Substitutions in a nanobody against janus-B

The target was sex-regulated protein janus-B from Ixodoidea: MCSVTAALNNIADVNLEVGRSRYVLIKAYEKEDEDSYKYIVRGSVLAANHTEVYDKEQAALKAAGLESECVGGGYIIHLPDTKELKVYGNSQTYGKADHAKATEILKKQYPTYSSITWSNDVIV

The starting nanobody, numbered sequentially like the target, was: EVQLVESGGGLVQPGGSLRLSCAASGFTISDFYLSWVRQAPGKGLEWIGRIYLNGNINYNPSLQSLVTISRDNSKNTLYLQMNSLRAEDTATYYCARDRMNRPEPLYWGQGTTVTVSS

Predicted structure:
């Protein structure tokens, strides 16, 4: 039910580091048409908190002429050597993301990965 | 086309309970903020509560003990459970799709009328 514009198409669906990242799930949308939107995944290994991950990405989206909202966070373990992704946990600031939605986005980005899974458990 | 259709209103006795439904079409309810709002006869609009994308709910503090908002994403439907109803809860109840960065909702339902009377 969403439409994707040229500006939205120019924003990567996934930007994610190798290893264990704090990640945020972001709804990016057109300012003048909130029915033009997509969800994107952003993760950073070195960020001290989820706010640092989102603030950097919010600035980039605004520079691209888009609005956004962080719709939750968690962690992603990214192991390219074994072609695995594991999505779990939560963000104290933003709450728990819809990890199933994030996983669907990741599966499109990494179609050759052998295991892309998610859990609502914070300790996984 | 975006539509919101409320149902479940009617006559109820004081102290009774009622669950209102808001069926959404033309969009996915979990992708937008949604609110319940009511208007008593001859009065202004009164916000009841708002559900956020992550499922968190912010209630009007004066109504919080009387109402529960929930949604069923598989049915694309928002609910308002009302308990211990009083005569002053007589109103037309609307659901609305809120804007993310602006104060007024973009889309409203036609409303469903609740009358609390013996």
């Amino acid at each position: 039910m969403c439409s994707v514009t040229a500006a939205l198409n120019n924003i990567a669906d996934v930007n994610l580091e190798v290893g264990r990242s704090r990640y945020v799930l972001i709804k990016a949308y057109e300012k003048e048409d909130e029915d033009s939107y997509k969800y994107i995944v952003r993760g950073s290994v070195l960020a001290a908190n989820h706010t640092e991950v989102y603030d950097k990405e919010q600035a980039a989206l605004k520079a691209a002429g888009l609005e956004s909202e962080c719709v939750g966070g968690g962690y992603i373990i990214h192991l390219p050597d074994t072609k695995e992704l594991k999505v779990y946990g939560n963000s104290q600031t933003y709450g728990k993301a819809d990890h199933a939605k994030a996983t669907e986005i990741l599966k499109k980005q990494y179609p050759t990965y052998s295991s892309i899974t998610w859990s609502n458990d914070v300790i996984v | 086309e975006v539509q919101l259709v409320e149902s479940g209103g009617g006559l109820v006795q004081p102290g009774g309970s009622l669950r209102l439904s808001c069926a959404a079409s033309g969009f996915t309810i979990s992708d937008f903020y949604l609110s319940w709002v009511r208007q008593a006869p001859g009065k202004g609009l009164e916000w009841i509560g708002r559900i956020y994308l992550n499922g968190n709910i912010n209630y009007n503090p004066s109504l919080q003990s009387l109402v529960t908002i929930s949604r069923d994403n598989s049915k694309n439907t928002l609910y308002l459970q009302m308990n211990s109803l009083r005569a002053e809860d007589t109103a037309t109840y609307y659901c609305a799709r809120d804007r993310m960065n602006r104060p007024e909702p973009l889309y409203w339902g036609q409303g469903t009328t609740v009358t609390v009377s013996s």

All structures and outcomes described here were computational predictions, untested by experiment.

The first mutant had isoleucine in place of Asn54 and arginine in place of Asn101, and predicted binding improved. Ile54 rested against the target's Val71, a nonpolar partner that asparagine had only brushed. Arg101 exchanged a hydrogen bond to target Tyr29 for packing against Tyr29, Lys31 and Glu67 and a backbone hydrogen bond to Glu34. Together these gains apparently outweighed a lost salt bridge between binder Arg102 and target Glu32. This mutant became the parent sequence.

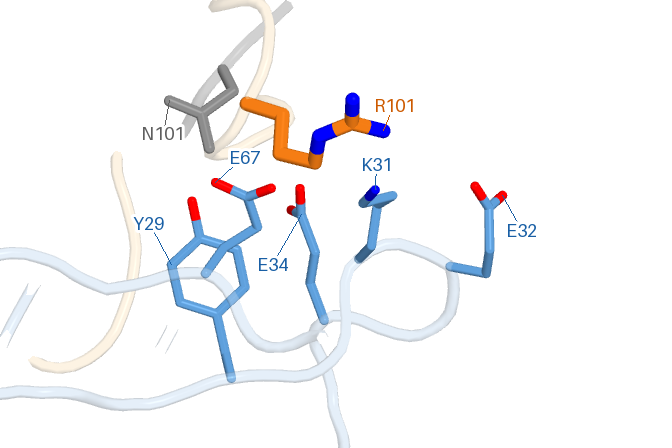
Arginine (orange) in place of Asn101 (gray), with target residues including Tyr29, Lys31 and Glu67 (blue). Each close-up shows one of several predicted models, with close polar atoms joined by dashes; the text goes by what most predictions agree on, which may be fewer bonds.

With histidine in place of Arg97 and threonine in place of Met100, predicted affinity decreased sharply. Arg97 had formed a salt bridge with target Asp35, while Met100 had lain against target Tyr29, Glu34 and Glu69. The shorter side chains may have reached these partners poorly, but the mutant could not be placed reliably and was dropped.

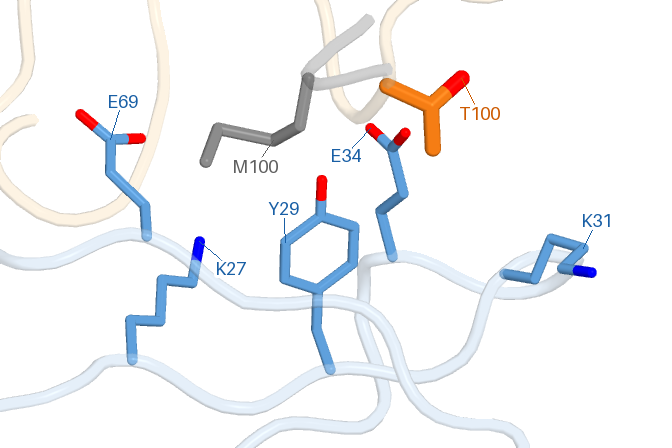
Threonine in place of Met100, overlaid on the parent's pose near target Tyr29, Glu34 and Glu69.

Isoleucine in place of Thr28, with glutamine in place of Leu106, was predicted to be advantageous. Neither position touched the target consistently before or after, so the contacts did not explain the gain. Both substitutions entered the parent sequence.

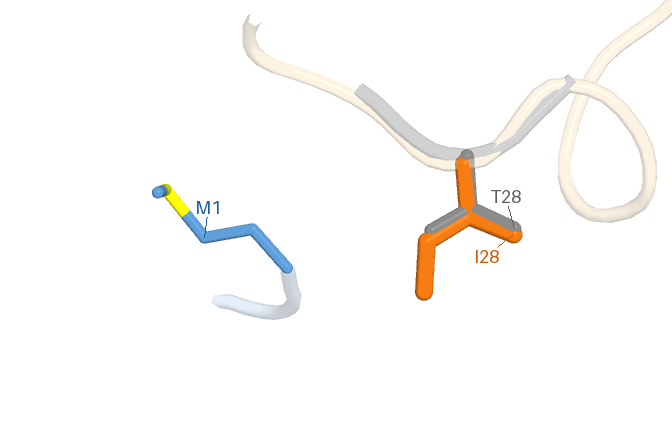
Isoleucine in place of Thr28, with target Met1.

A mutant with asparagine in place of Asp31, phenylalanine in place of Tyr33 and leucine in place of Ile54 greatly underperformed in silico. Asn31 and Leu54 preserved their predecessors' contacts. Phe33, lacking a hydroxyl, lost the hydrogen bond to target Glu69, and binder Met100 also parted from that glutamate. This suggested a role for Glu69, although the other substitutions could have contributed.

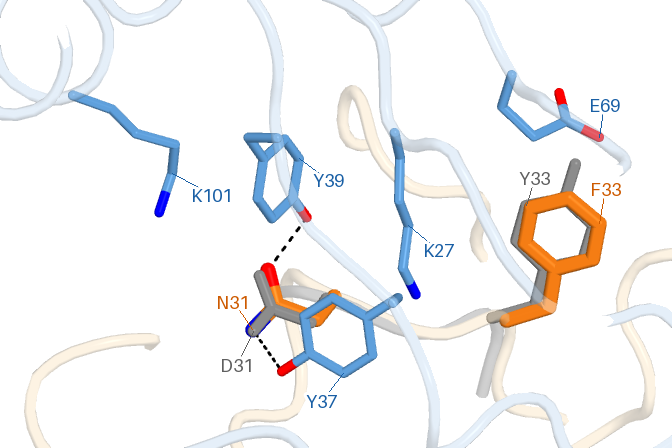
Asparagine and phenylalanine in place of Asp31 and Tyr33, with target Tyr37, Tyr39 and Glu69.

Leucine in place of Ser30, arginine in place of Tyr33 and tyrosine in place of Arg101 made the modelled interaction much weaker. Ser30 had only grazed the target, whereas Tyr33 had engaged its Glu69 and Arg101 its Tyr29, Lys31 and Glu67. Arginine can pair with glutamate, but no dependable pose emerged to show whether Arg33 did.

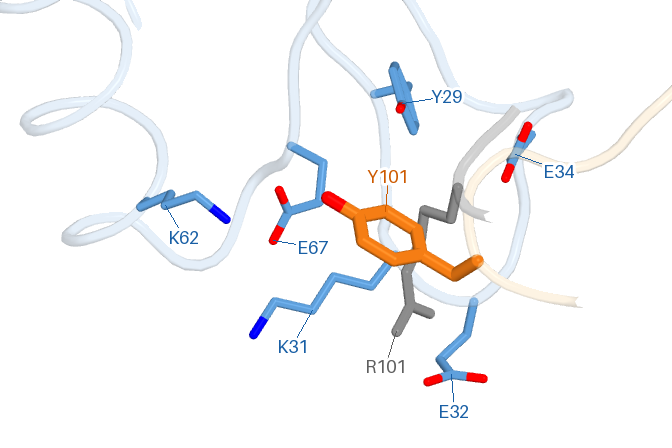
Tyrosine in place of Arg101, with target Tyr29, Lys31 and Glu67.

Tyrosine in place of Ser30, lysine in place of Asp98 and asparagine in place of Met100 reduced predicted binding. Tyr30 reached the target's own Asp98 and Lys101, and binder Tyr52 gained contacts, but Lys98 found no partner. Asn100 lost methionine's packing against target Lys27 and Glu69, and binder Leu53, Ile54 and Arg101 also lost packing. The new contacts seemingly failed to compensate.

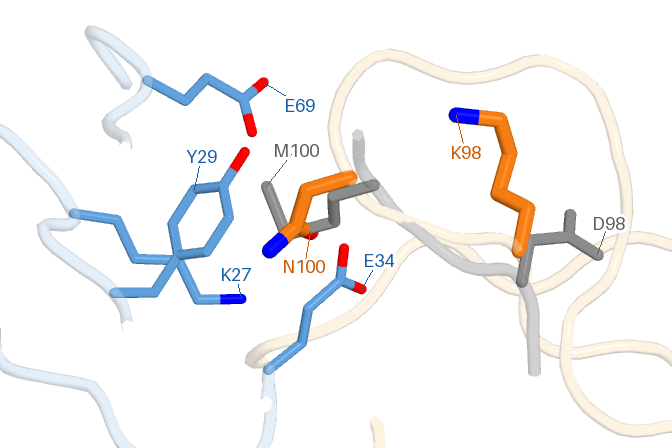
Asparagine and lysine in place of Met100 and Asp98, with target Tyr29, Glu34 and Glu69.

Tryptophan in place of Ile54, with serine in place of Tyr107, was predicted to be highly damaging. Trp54 scarcely met target Val71, and neighbouring binder Leu53 came away from target Glu69, suggesting that the large ring fitted poorly. Ser107 also gave up a faint contact with target Asp35.

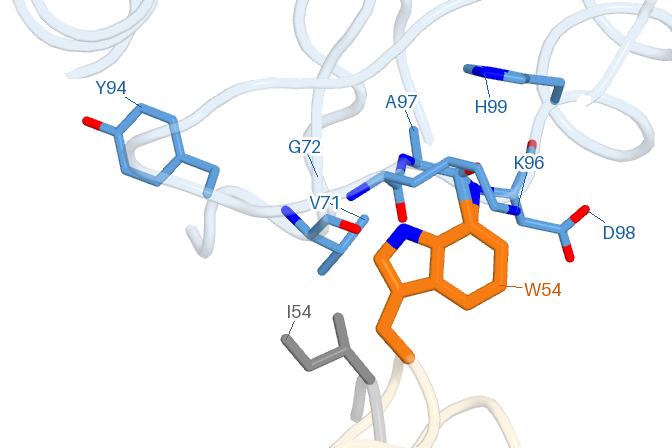
Tryptophan in place of Ile54, with target Val71, Gly72 and Tyr94.

The next mutant carried valine in place of Ile28 and leucine in place of Arg97, and predicted affinity decreased steeply. Its position on the target was uncertain. Since Ile28 had made no lasting contact, the likelier cause was that uncharged leucine could not maintain the salt bridge to target Asp35.

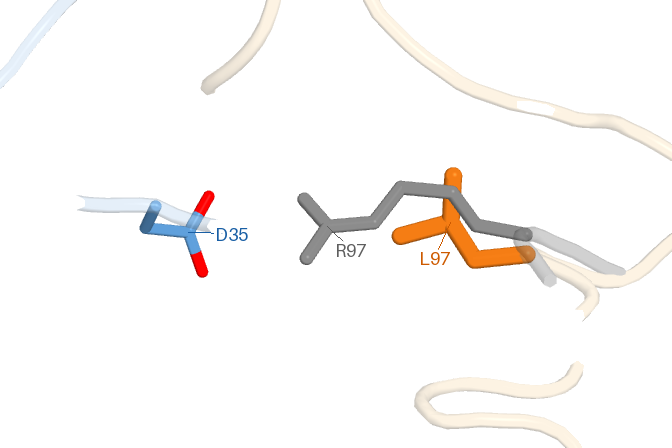
Leucine in place of Arg97, overlaid on the parent's pose near target Asp35.

Leucine in place of Arg97, now with lysine in place of Arg99, again greatly reduced predicted binding and gave no trustworthy pose. Arg99 had only skimmed target Glu34, and lysine conserved its charge. Every mutant lacking Arg97 had thus fared badly, implicating its salt bridge, although it was never replaced alone.

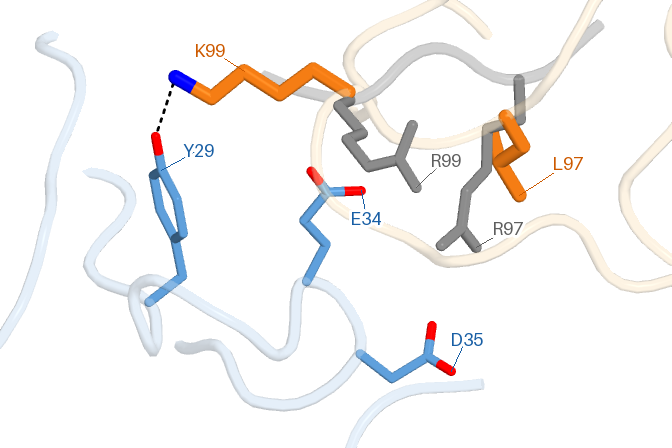
Leucine and lysine in place of Arg97 and Arg99, with target Glu34 and Asp35.

With lysine in place of Arg99 and isoleucine in place of Met100, the modelled interaction became far weaker. Lys99 remained peripheral. Ile100 kept the backbone hydrogen bond to target Glu34 and packed against that residue, but both it and binder Tyr33 lacked the earlier packing against target Glu69. Methionine's long, flexible chain may have suited this surface better than a branched one.

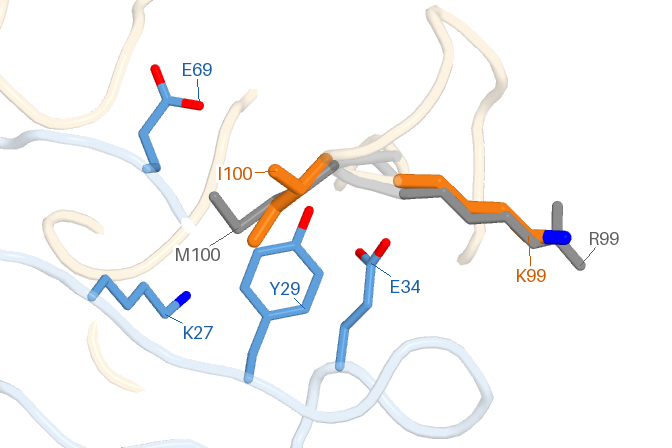
Lysine and isoleucine in place of Arg99 and Met100, with target Tyr29, Glu34 and Glu69.

A mutant with lysine in place of Tyr33, threonine in place of Arg102 and glutamate in place of Pro103 outperformed the parent sequence in silico. Lys33 replaced the hydrogen bond to target Glu69 with a salt bridge, although binder Leu53 and Met100 lost some packing. Positions 102 and 103 had no stable target contacts before or after, making the charge pair a plausible but unproven cause. All three substitutions were carried forward.

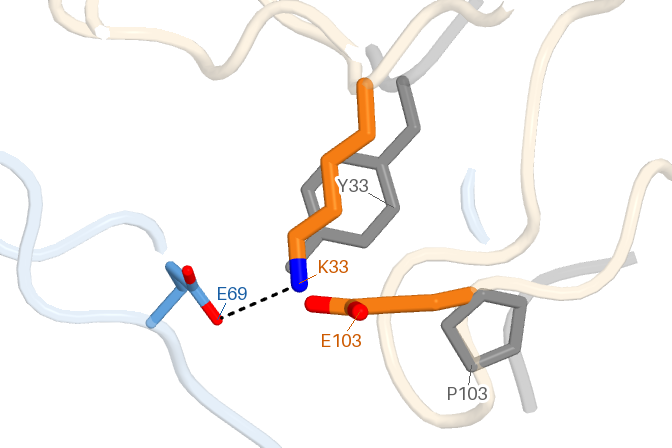
Lysine and glutamate in place of Tyr33 and Pro103, with target Glu69.

Methionine in place of Asp31, with tyrosine in place of Ile54, was predicted to be severely damaging. Asp31 had packed against and hydrogen-bonded with target Tyr37 and Tyr39, whose hydroxyls would gain little from methionine. Tyr54 again put a ring where isoleucine had met target Val71. Either could have been responsible, and the complex could not be modelled with confidence.

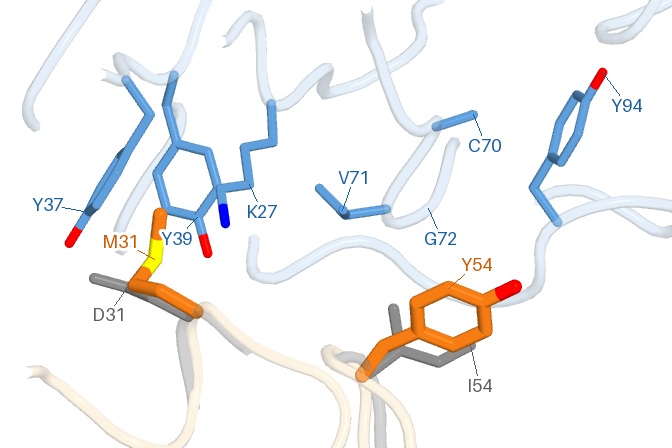
Methionine and tyrosine in place of Asp31 and Ile54, with target Tyr37, Tyr39 and Val71.

Histidine in place of Met100 and asparagine in place of Arg101 decreased predicted affinity markedly. His100 retained much of methionine's packing and added hydrogen bonds to target Tyr29 and Glu69. Asn101, however, lost arginine's packing against target Glu67 and its backbone hydrogen bond to Glu34. The added polar contacts apparently could not offset these losses.

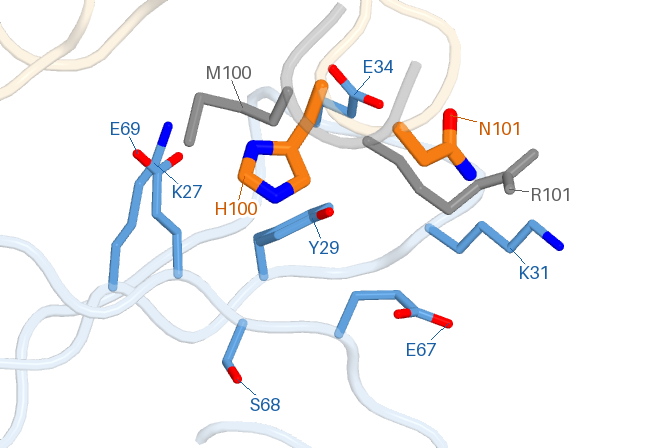
Histidine and asparagine in place of Met100 and Arg101, with target Tyr29, Glu67 and Glu69.

With asparagine in place of Phe32 and tyrosine in place of Lys33, predicted binding was greatly reduced. The Phe32 ring had lain against target Glu34, Asp35 and Tyr37, whereas the small, polar asparagine held none of them. Tyr33 traded the salt bridge with target Glu69 for its former hydrogen bond and packing. Both changes probably carried a cost.

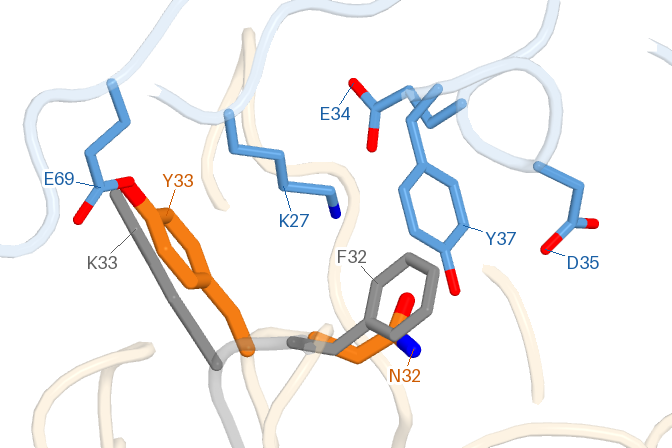
Asparagine and tyrosine in place of Phe32 and Lys33, with target Asp35, Tyr37 and Glu69.

A mutant combining alanine in place of Ser30, alanine in place of Leu53 and lysine in place of Arg101 underperformed badly in silico. Neither alanine engaged the target, so leucine's hydrophobic contact with target Val71 disappeared. Lys101 formed a salt bridge with target Glu67, but binder Lys33 lost its own and Phe32 lost some packing, suggesting disruption across the interface.

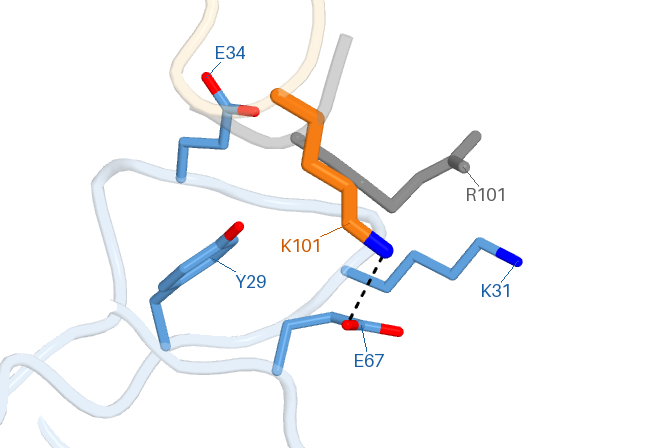
Lysine in place of Arg101, with target Tyr29, Lys31, Glu34 and Glu67.

Tyrosine in place of Lys33 and asparagine in place of Ile54, both returns to starting residues, made the modelled interaction weaker. The salt bridge to target Glu69 reverted to a hydrogen bond, and Asn54 hardly reached target Val71. Extra packing by binder Leu53 and Met100 apparently did not make up the difference.

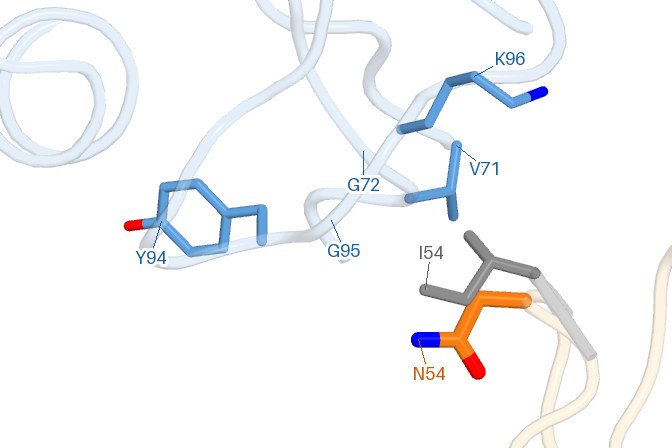
Asparagine in place of Ile54, with target Val71 and Tyr94.

For serine in place of Asp31, methionine in place of Phe32 and phenylalanine in place of Arg99, predicted affinity decreased greatly. Ser31 lost the hydrogen bond to target Tyr37 and the packing against Tyr39, while Met32 touched only target Tyr37. Phe99 gained packing against target Glu34, seemingly too little to balance the sparser CDR1 contacts.

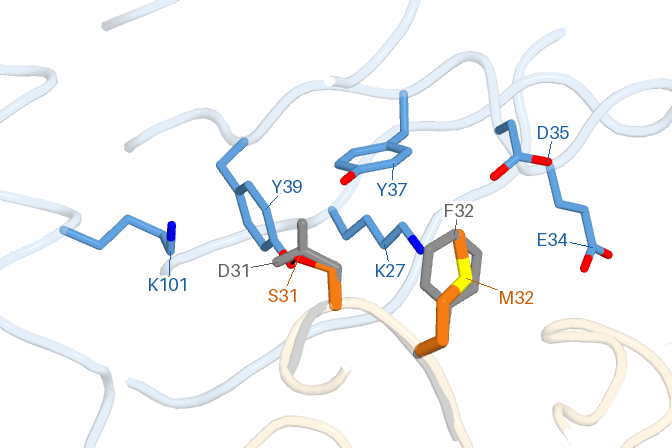
Serine and methionine in place of Asp31 and Phe32, with target Lys27, Tyr37 and Tyr39.

Tyrosine in place of Lys33, asparagine in place of Ile54 and lysine in place of Arg101 were together predicted to be very damaging. The first two had cost less as a pair, so lysine appeared inferior to arginine in this background. Both sat near the like-charged target Lys31, but Lys101 packed against it and lost contact with target Glu67.

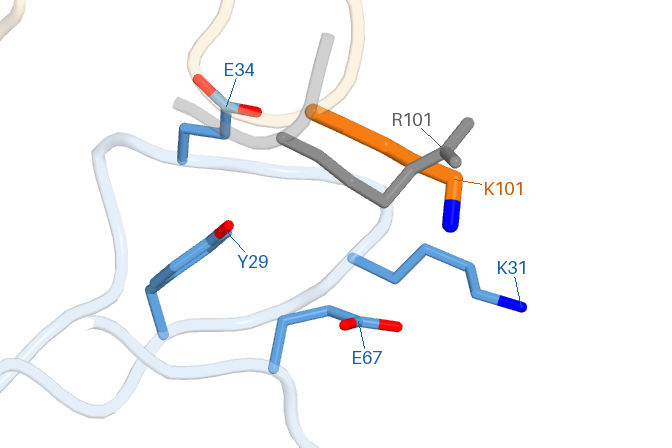
Lysine in place of Arg101, shown with target Lys31, Glu34 and Glu67.

The best design was therefore the eleventh mutant, which carried Ile28, Lys33, Ile54, Arg101, Thr102, Glu103 and Gln106. It far outperformed the starting nanobody in silico and had a confidently predicted interface.

Its sequence was: EVQLVESGGGLVQPGGSLRLSCAASGFIISDFKLSWVRQAPGKGLEWIGRIYLIGNINYNPSLQSLVTISRDNSKNTLYLQMNSLRAEDTATYYCARDRMRTEEPQYWGQGTTVTVSS

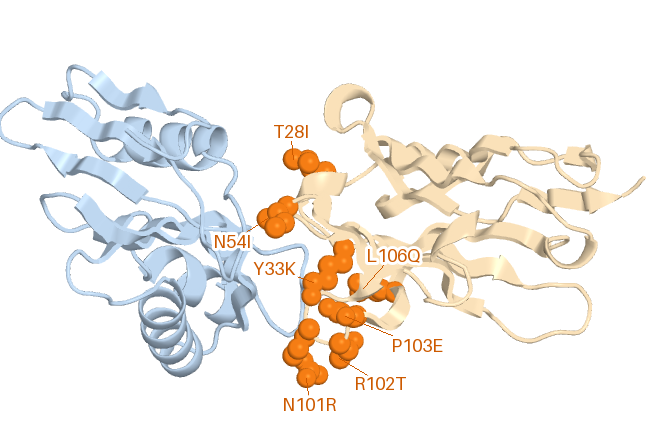
The final complex, with the target pale blue, the binder pale orange and side chains differing from the start as orange spheres.

Overall, the predictions favored positive side chains facing the target's acids: Arg97 at Asp35, Lys33 at Glu69 and Arg101 at Glu67. In CDR1 they also favored Asp31, which hydrogen-bonded to target Tyr37 and Tyr39, and the aromatic Phe32 beside it. Target Val71 was best matched by the aliphatic Leu53 and Ile54 of CDR2, and target Tyr29, Glu34 and Glu69 by the flexible Met100 of CDR3.

The predictions disfavored replacing Arg97, Asp31 or Arg101, shrinking Phe32 or Leu53, putting an aromatic or small polar residue at position 54, and putting a branched or polar one at position 100. Because the substitutions came in groups, these preferences were inferences, firmest where several mutants agreed.